User: The target is a DUF86 domain-containing protein from Pseudomonadota.

Target sequence: MARKVDHTLHDILEAIERVESVTSGKTLAEFEASWQLRYIVQRAIEIISEASRRIPAELQAAHPEIPWRKVMAIGNVLRHEYHGLSDKVIWGVVIDELPKLKIAIAAIASMLEK

Starting minibinder: NEEIQRLLEEAKKHDMFKDFIKELEAEPVSDEPLRDTLKEMLQFQKLLERQVEKDDEEEARRTGRGGFFFFRR

The two are predicted to dock like this:
Amino acid sequence: MARKVDHTLHDILEAIERVESVTSGKTLAEFEASWQLRYIVQRAIEIISEASRRIPAELQAAHPEIPWRKVMAIGNVLRHEYHGLSDKVIWGVVIDELPKLKIAIAAIASMLEK
Amino acid sequence: NEEIQRLLEEAKKHDMFKDFIKELEAEPVSDEPLRDTLKEMLQFQKLLERQVEKDDEEEARRTGRGGFFFFRR
């Protein structure tokens, strides 16, 4: 039987993997040129951000390399500041932050497997 | 370029975008696109920090720390 936190971790991993699927082999210029790609990526980040709020603080504390408070906050920034944010910033999140988060989430999931 | 260097040093202080910044440094681009990207990244960091502060205040309210909440005004 899966724990509730296992579903949360799976949702985050699935969303990250969707972003990887659509951005693999793409450049920043291709990202900037495709509103559909930007929409998919931004929505996935919102899903990740909301789900991260449901990860117990104890598990977050085990991975201090992740800026969890910023991860939990980014979804609201995207929803309320969308027209003020550049495509380059969103791309930076994809390139730099999602891979680190994926590693941490996978490690938490692995640790919970007994 | 002195302005670019200042922006790079400021951007590197944050815990986000470190690899992206290194990628920008490794590609010889003109100063204007690099400067604009760094400024946008720093503005985004400020927006995130403001949102974190809002979230912290909301968390304090939900935990029933009313006396502490009054002091933060």
């Amino acid at each position: 039987m899966a724990r509730k936190v296992d579903h949360t971790l799976h949702d985050i991993l699935e969303a990250i993997e969707r972003v990887e699927s659509v951005t693999s082999g793409k450049t920043l210029a291709e990202f900037e040129a495709s509103w559909q790609l930007r929409y998919i990526v931004q929505r996935a980040i919102e899903i990740i951000s909301e789900a991260s709020r449901r990860i117990p603080a104890e598990l977050q504390a085990a991975h201090p390399e992740i800026p969890w408070r910023k991860v939990m906050a980014i979804g609201n920034v995207l929803r309320h500041e969308y027209h003020g944010l550049s495509d380059k910033v969103i791309w930076g999140v994809v390139i730099d932050e999602l891979p680190k988060l994926k590693i941490a989430i996978a490690a938490i999931a692995s640790m919970l497997e007994k | 370029n002195e302005e670019i260097q200042r922006l790079l040093e400021e951007a590197k202080k944050h815990d986000m975008f470190k690899d992206f910044i290194k990628e920008l440094e490794a590609e010889p681009v003109s100063d204007e696109p690099l400067r604009d990207t760094l400024k946008e990244m720093l503005q985004f960091q400020k927006l995130l920090e403001r949102q974190v502060e809002k979230d912290d205040e909301e968390e304090a309210r939900r935990t029933g720390r009313g006396g502490f909440f009054f002091f933060r005004r």

Model: All structures and outcomes described here are predictions rather than measurements, and real binding may differ.

User: The first design changes the binder's D to P at position 15, F to Y at 20 and D to E at 56. What happens?

Model: Loop residue D15 forms a salt bridge with target K70, F20 in helix 2 rests on target W91 and G92, and D56 in helix 3 pairs with target R69. The changes are predicted to be harmless but no help, so the start remains the reference, the design to beat. P15 loses the salt bridge, Y20 meets target G92 and I95, and E56 keeps its partner. Gains and losses may cancel.

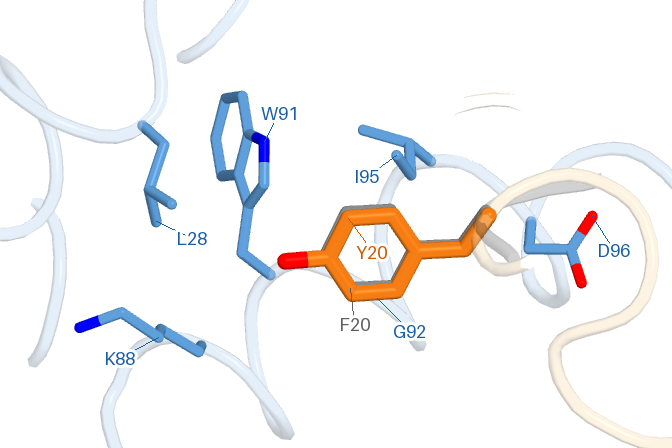
F to Y at position 20, with the old side chain gray, the new one orange and target residues, including W91, G92 and I95, blue. Here and below, any dashes link polar atoms that lie close in one sampled model; the text counts only contacts that most of the models share.

User: What about D to N at position 19 and M to L at 41?

Model: D19 in helix 2 lies against the similarly charged target D96, while M41 in helix 3 grazes target V89. The modelled interface improves, making this the reference. N19 adds a hydrogen bond to target D96 and L41 settles against target V89. Relief of repulsion and closer packing could both contribute.

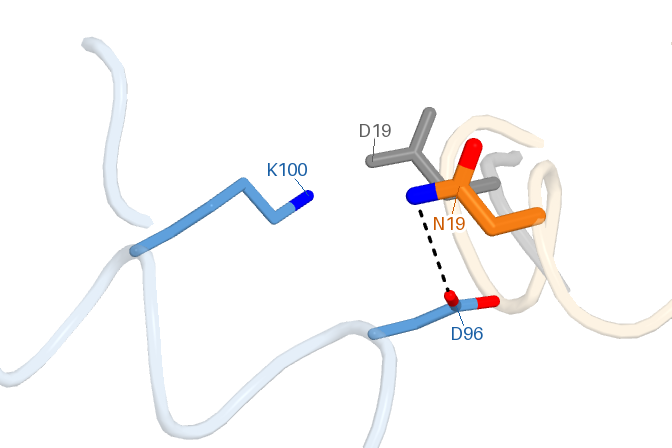
D to N at position 19, beside target D96 and K100.

User: And F to L at position 17, V to I at 52 and D to E at 56?

Model: Loop residue F17 covers target G92 and V93. In helix 3, V52 leans on target R69 and K70, and D56 pairs with that arginine. This is expected to be a stronger binder, and all three changes carry forward. The new side chains keep those partners, and binder D15 and M16 now pack against target K70. A subtly better fit is plausible, but no single change can be credited.

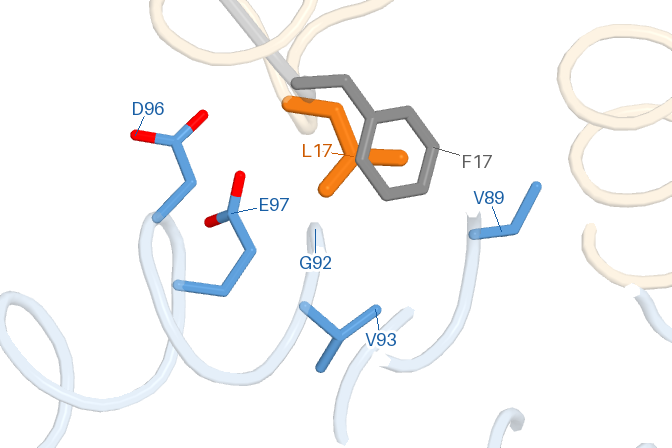
F to L at position 17, near target G92, V93 and E97.

User: How about F to Q at position 20 and E to L at 40?

Model: F20 lies against target G92, I95 and D96, and E40 in helix 3 hydrogen-bonds to target S86. The calculation strongly disfavors the pair. No reliable bound arrangement emerges, so lost ring packing and a lost hydrogen bond are only possible causes.

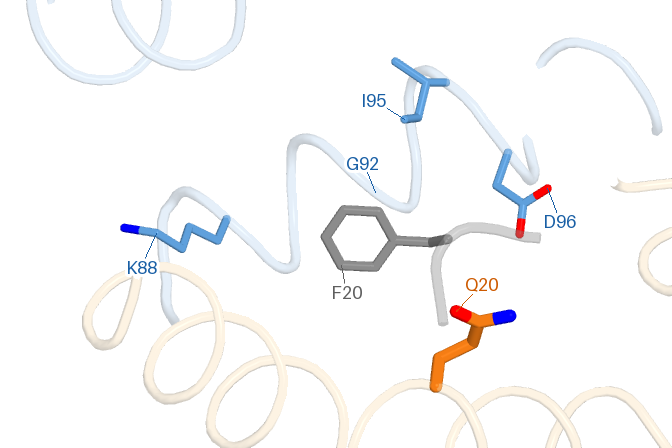
F to Q at position 20, overlaid on the reference pose near target G92, I95 and D96.

User: What of L to K at position 17, N to I at 19 and L to M at 47?

Model: L17 covers target G92 and V93, N19 hydrogen-bonds to target D96, and L47 in helix 3 touches target V77 and E81. These changes are expected to hurt badly, and the binder cannot be placed with confidence. Perhaps lysine suits the nonpolar patch poorly, while isoleucine cannot supply asparagine's side-chain hydrogen bond.

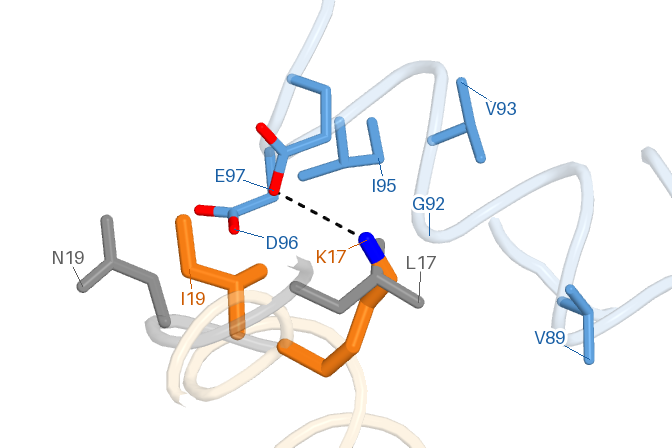
L to K at position 17 and N to I at 19, near target G92, V93 and D96.

User: Suppose the changes are D to R at position 15, F to L at 20 and L to F at 48?

Model: D15 pairs with target K70, F20 covers target G92 and I95, and L48 in helix 3 nestles among target K70, A73 and I74. A much weaker binder is expected. Without a trustworthy pose, charge repulsion at 15, reduced packing at 20 and crowding at 48 remain guesses.

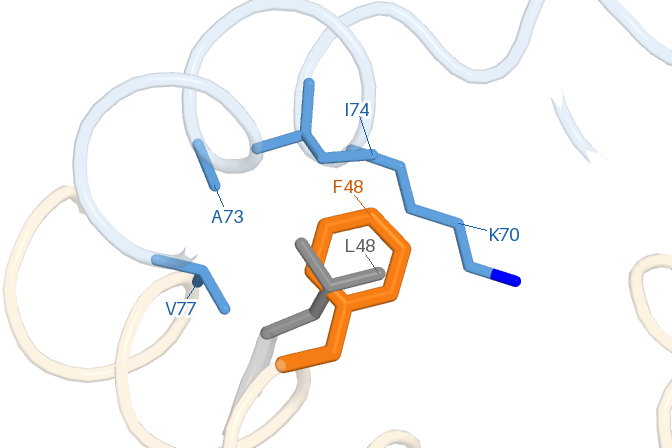
L to F at position 48, near target K70, A73 and I74.

User: What follows from D to Q at position 15, T to Y at 37 and D to W at 55?

Model: D15 pairs with target K70; in helix 3, T37 touches target K88 and D55 pairs with target R53. The modelled interface deteriorates sharply. Q15 turns to the backbone of target P64 and E65, Y37 keeps its neighbor, and W55 spreads over target R53, M72, A73 and N76. The added packing apparently cannot replace the salt bridges.

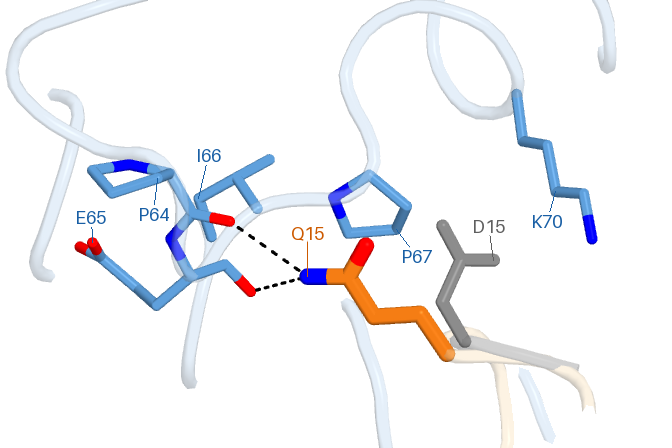
D to Q at position 15, near target P64, E65 and K70.

User: And D to M at position 15, L to H at 17 and L to V at 47?

Model: D15 pairs with target K70, L17 covers target G92 and V93, and L47 reaches target V77 and E81. The combination is predicted to be harmful. M15 moves to target E65 and P67, H17 trades target V93 for a hydrogen bond to the V89 backbone, and V47 retains only target V77. Lost charge pairing and packing probably outweigh the gains.

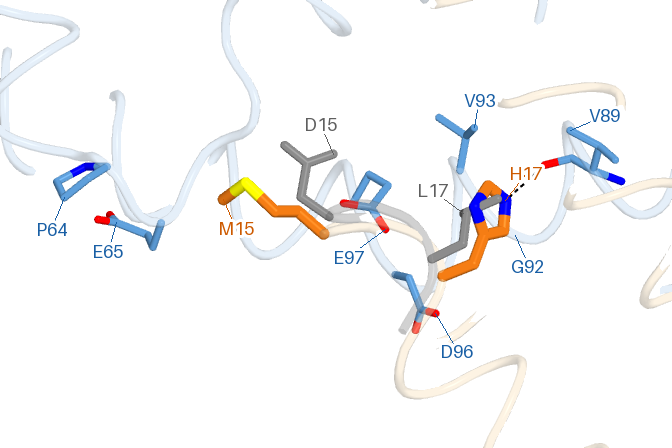
L to H at position 17 and D to M at 15, near target E65, V89 and G92.

User: What about A to L at position 11 and F to Y at 20?

Model: A11 in helix 1 has no lasting target contact, and F20 lies on target G92, I95 and D96. The calculation favors this design, which becomes the reference. Y20 keeps the packing and adds a hydrogen bond to the target K88 backbone, while binder H14 gains one to target K70. L11 stays off the interface, so the new hydroxyl is the likelier cause, though it is not tested alone.

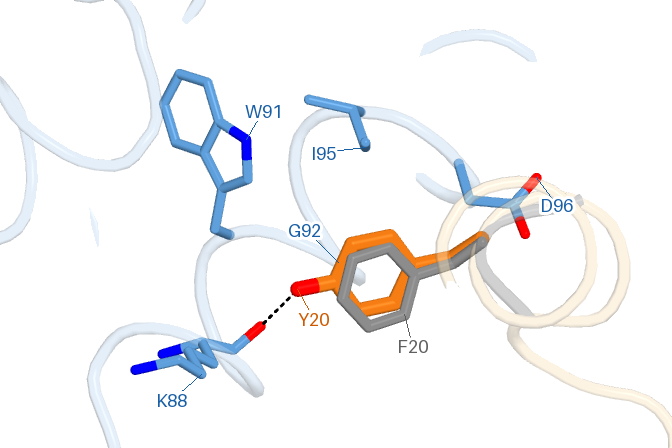
F to Y at position 20, near target K88, G92 and I95.

User: How do D to Q at position 15 and L to R at 17 fare?

Model: D15 contacts target P67 and K70, and L17 contacts target G92, V93 and E97. The pair is predicted to be very harmful. Neither replacement holds on to the target, and binder H14, K18 and Q45 lose hydrogen bonds, suggesting that this loop anchors its surroundings.

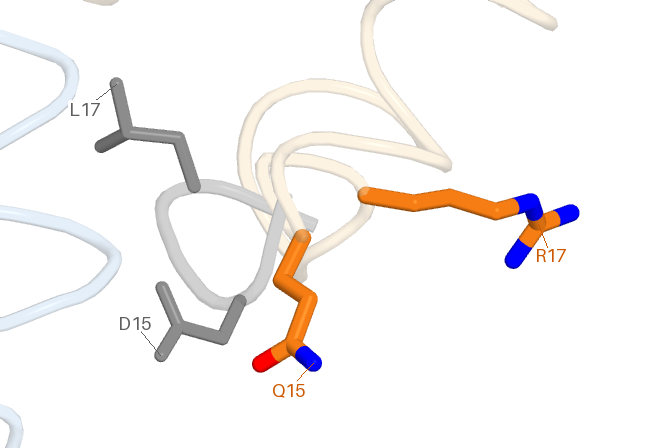
L to R at position 17 and D to Q at 15, with the old binder overlaid on the new pose and no target residue near enough to draw.

User: And L to Y at position 17 with I to Q at 52?

Model: L17 sits on target G92, V93 and E97, and I52 on target R69 and K70. This is expected to be a far weaker binder. Q52 keeps its neighbors, but Y17 only brushes target V89, and binder Y20 loses its bond to target K88. Tyrosine may fit the loop's site poorly.

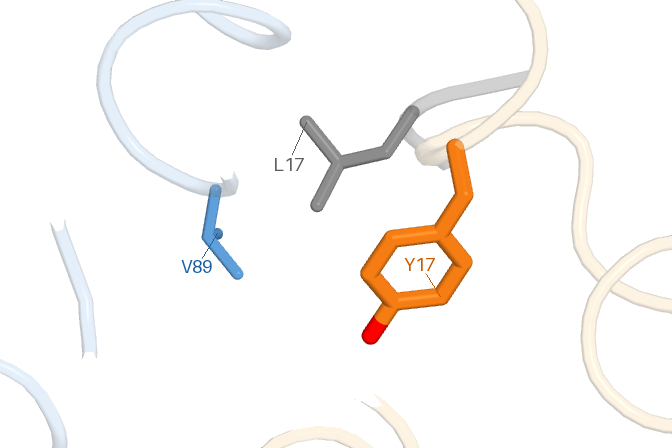
L to Y at position 17 near target V89, with the old binder overlaid on the new pose.

User: What about L to I at position 41 and G to S at 66?

Model: L41 rests against target V89, while G66 lies in a loop with no stable target contact. The calculation is essentially indifferent, and the reference stays. I41 only skims V89 and S66 remains free, so close packing at 41 seems dispensable.

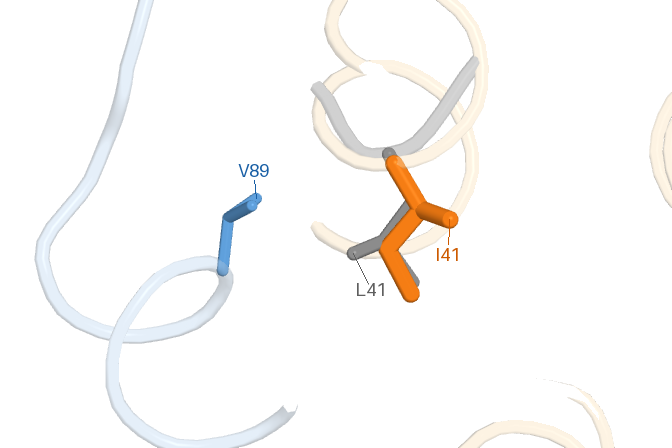
L to I at position 41, beside target V89.

User: What happens with E to Y at position 40, Q to L at 51 and D to Y at 55?

Model: Along helix 3, E40 hydrogen-bonds to target S86, Q51 meets target A73, N76 and V77, and D55 pairs with target R53. The modelled interface deteriorates greatly. Y40 finds target L85, but L51 hardly reaches target V77 and Y55 disengages. This stretch appears to prefer its polar partners.

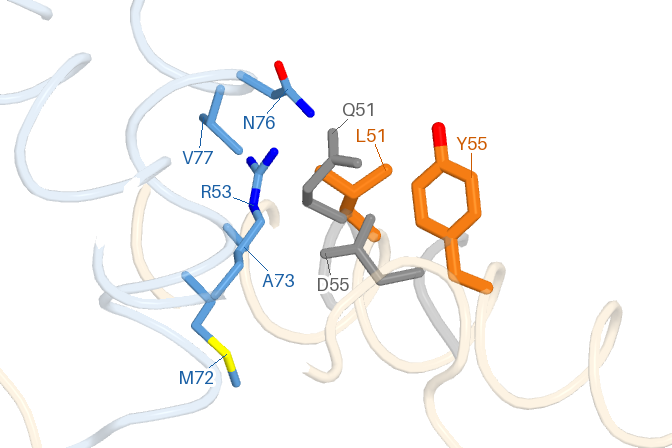
Q to L at position 51 and D to Y at 55, near target R53, N76 and V77.

User: And Y to N at position 20 with I to V at 52?

Model: Y20 bonds to target K88 and covers target G92, I95 and D96; I52 leans on target R69 and K70. The changes are expected to hurt. V52 keeps both neighbors, whereas N20 retains only a backbone hydrogen bond to target D96. The missing ring is the likelier cost.

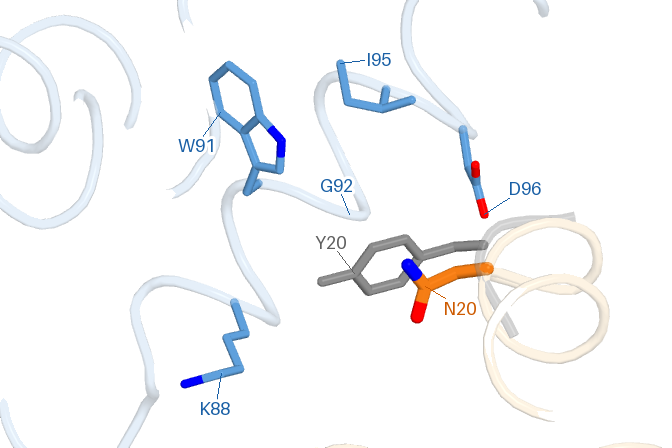
Y to N at position 20, near target K88, G92 and D96.

User: How about L to F at position 17, L to R at 47 and L to N at 48?

Model: L17 covers target G92 and V93, L47 touches target V77 and E81, and L48 sits among target K70, A73 and I74. The set is heavily disfavored by the calculation. F17 packs much as leucine does, R47 forms a salt bridge with target E81, and N48 bonds to the target K70 backbone. These polar links probably cannot repay the packing lost on target A73, I74 and V77.

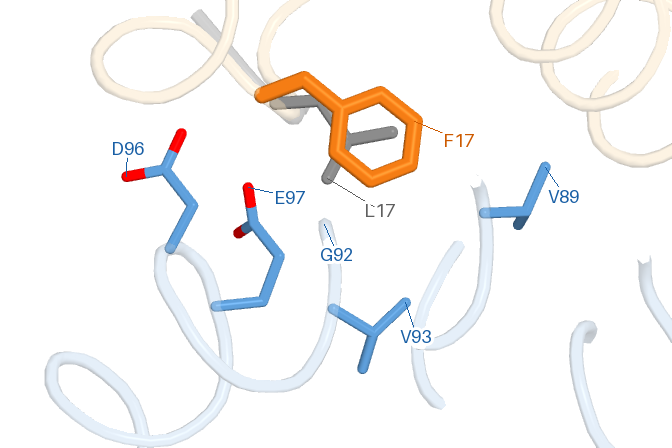
L to F at position 17, near target G92, V93 and E97.

User: What of T to F at position 37 and L to Q at 48?

Model: T37 touches target K88, and L48 lies against target K70, A73 and I74. A much weaker binder is predicted. F37 adds target V89, while Q48 bonds to the target K70 backbone and leaves A73. These modest shifts hardly explain so large a drop, though burying a polar amide may be costly.

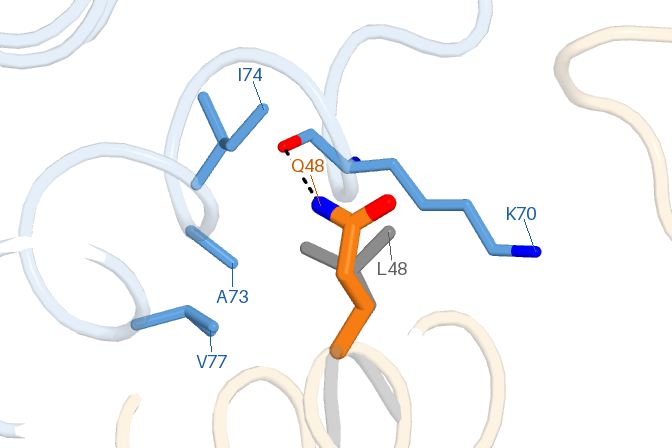
L to Q at position 48, near target K70, A73 and I74.

User: And Y to Q at position 20, L to M at 47 and E to R at 56?

Model: Y20 spans target K88, G92, I95 and D96, L47 meets target V77 and E81, and E56 pairs with target R69. Together the changes are expected to hurt severely. The binder shifts, Q20 keeps only its backbone bond, M47 meets target V77 and L85, and R56 faces target R69. Ring loss and charge repulsion are both plausible causes.

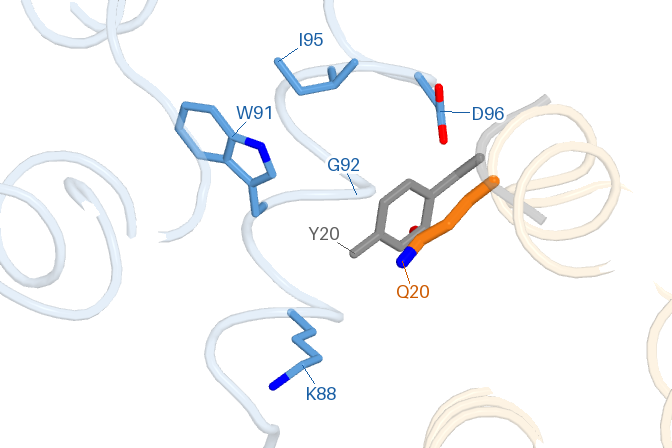
Y to Q at position 20, near target K88, I95 and D96.

User: What about L to K at position 17, L to Q at 47 and I to V at 52?

Model: L17 rests on target G92, V93 and E97, L47 on target V77 and E81, and I52 on target R69 and K70. The modelled interface deteriorates markedly. K17 makes only glancing contact, Q47 swaps packing for a hydrogen bond to target E81, and V52 keeps its neighbors. Binder D15 also loses its salt bridge, so lysine may unsettle the loop.

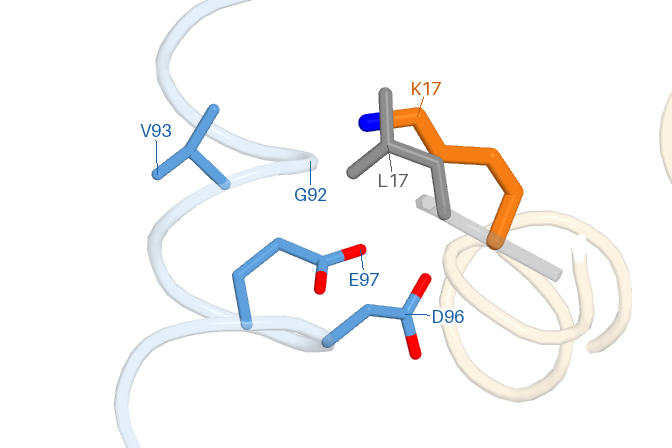
L to K at position 17, near target G92, V93 and E97.

User: Which design comes out best, and what does this target want?

Model: The best carries L11, L17, N19, Y20, L41, I52 and E56. It is expected to be a much stronger binder than the start, with a confidently modelled interface.

Its sequence: NEEIQRLLEELKKHDMLKNYIKELEAEPVSDEPLRDTLKELLQFQKLLERQIEKDEEEEARRTGRGGFFFFRR

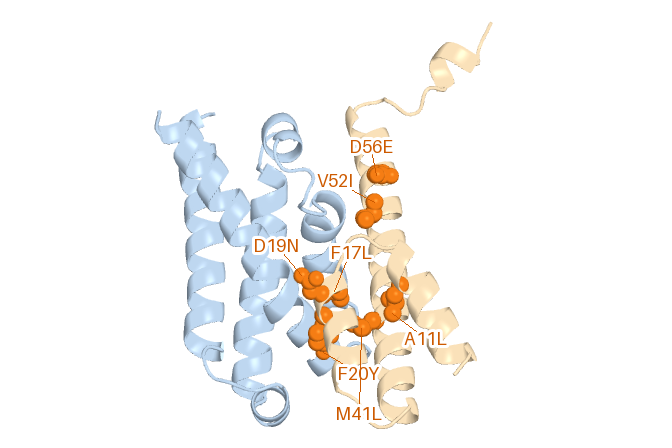
The whole complex, with the target pale blue, the binder pale orange and side chains that differ from the start as orange spheres.

The predictions favor two gripping regions, though this is inferred from changes made in groups. In the binder's loop and helix 2, they favor nonpolar leucine at 17 against target G92 and V93, neutral asparagine at 19 beside target D96, and an aromatic ring at 20, preferably tyrosine reaching the target K88 backbone. Along helix 3, they favor leucines at 47 and 48 over target A73, I74 and V77, beside binder F44, which packs broadly but is never varied.

Around these regions, they favor acidic side chains at 15, 55 and 56 facing target K70, R53 and R69 respectively, and keeping the binder's polar E40 and Q51. They disfavor designs that put charged or polar side chains at 17, 47 or 48, remove the ring at 20, or trade salt bridges for bulk or positive charge.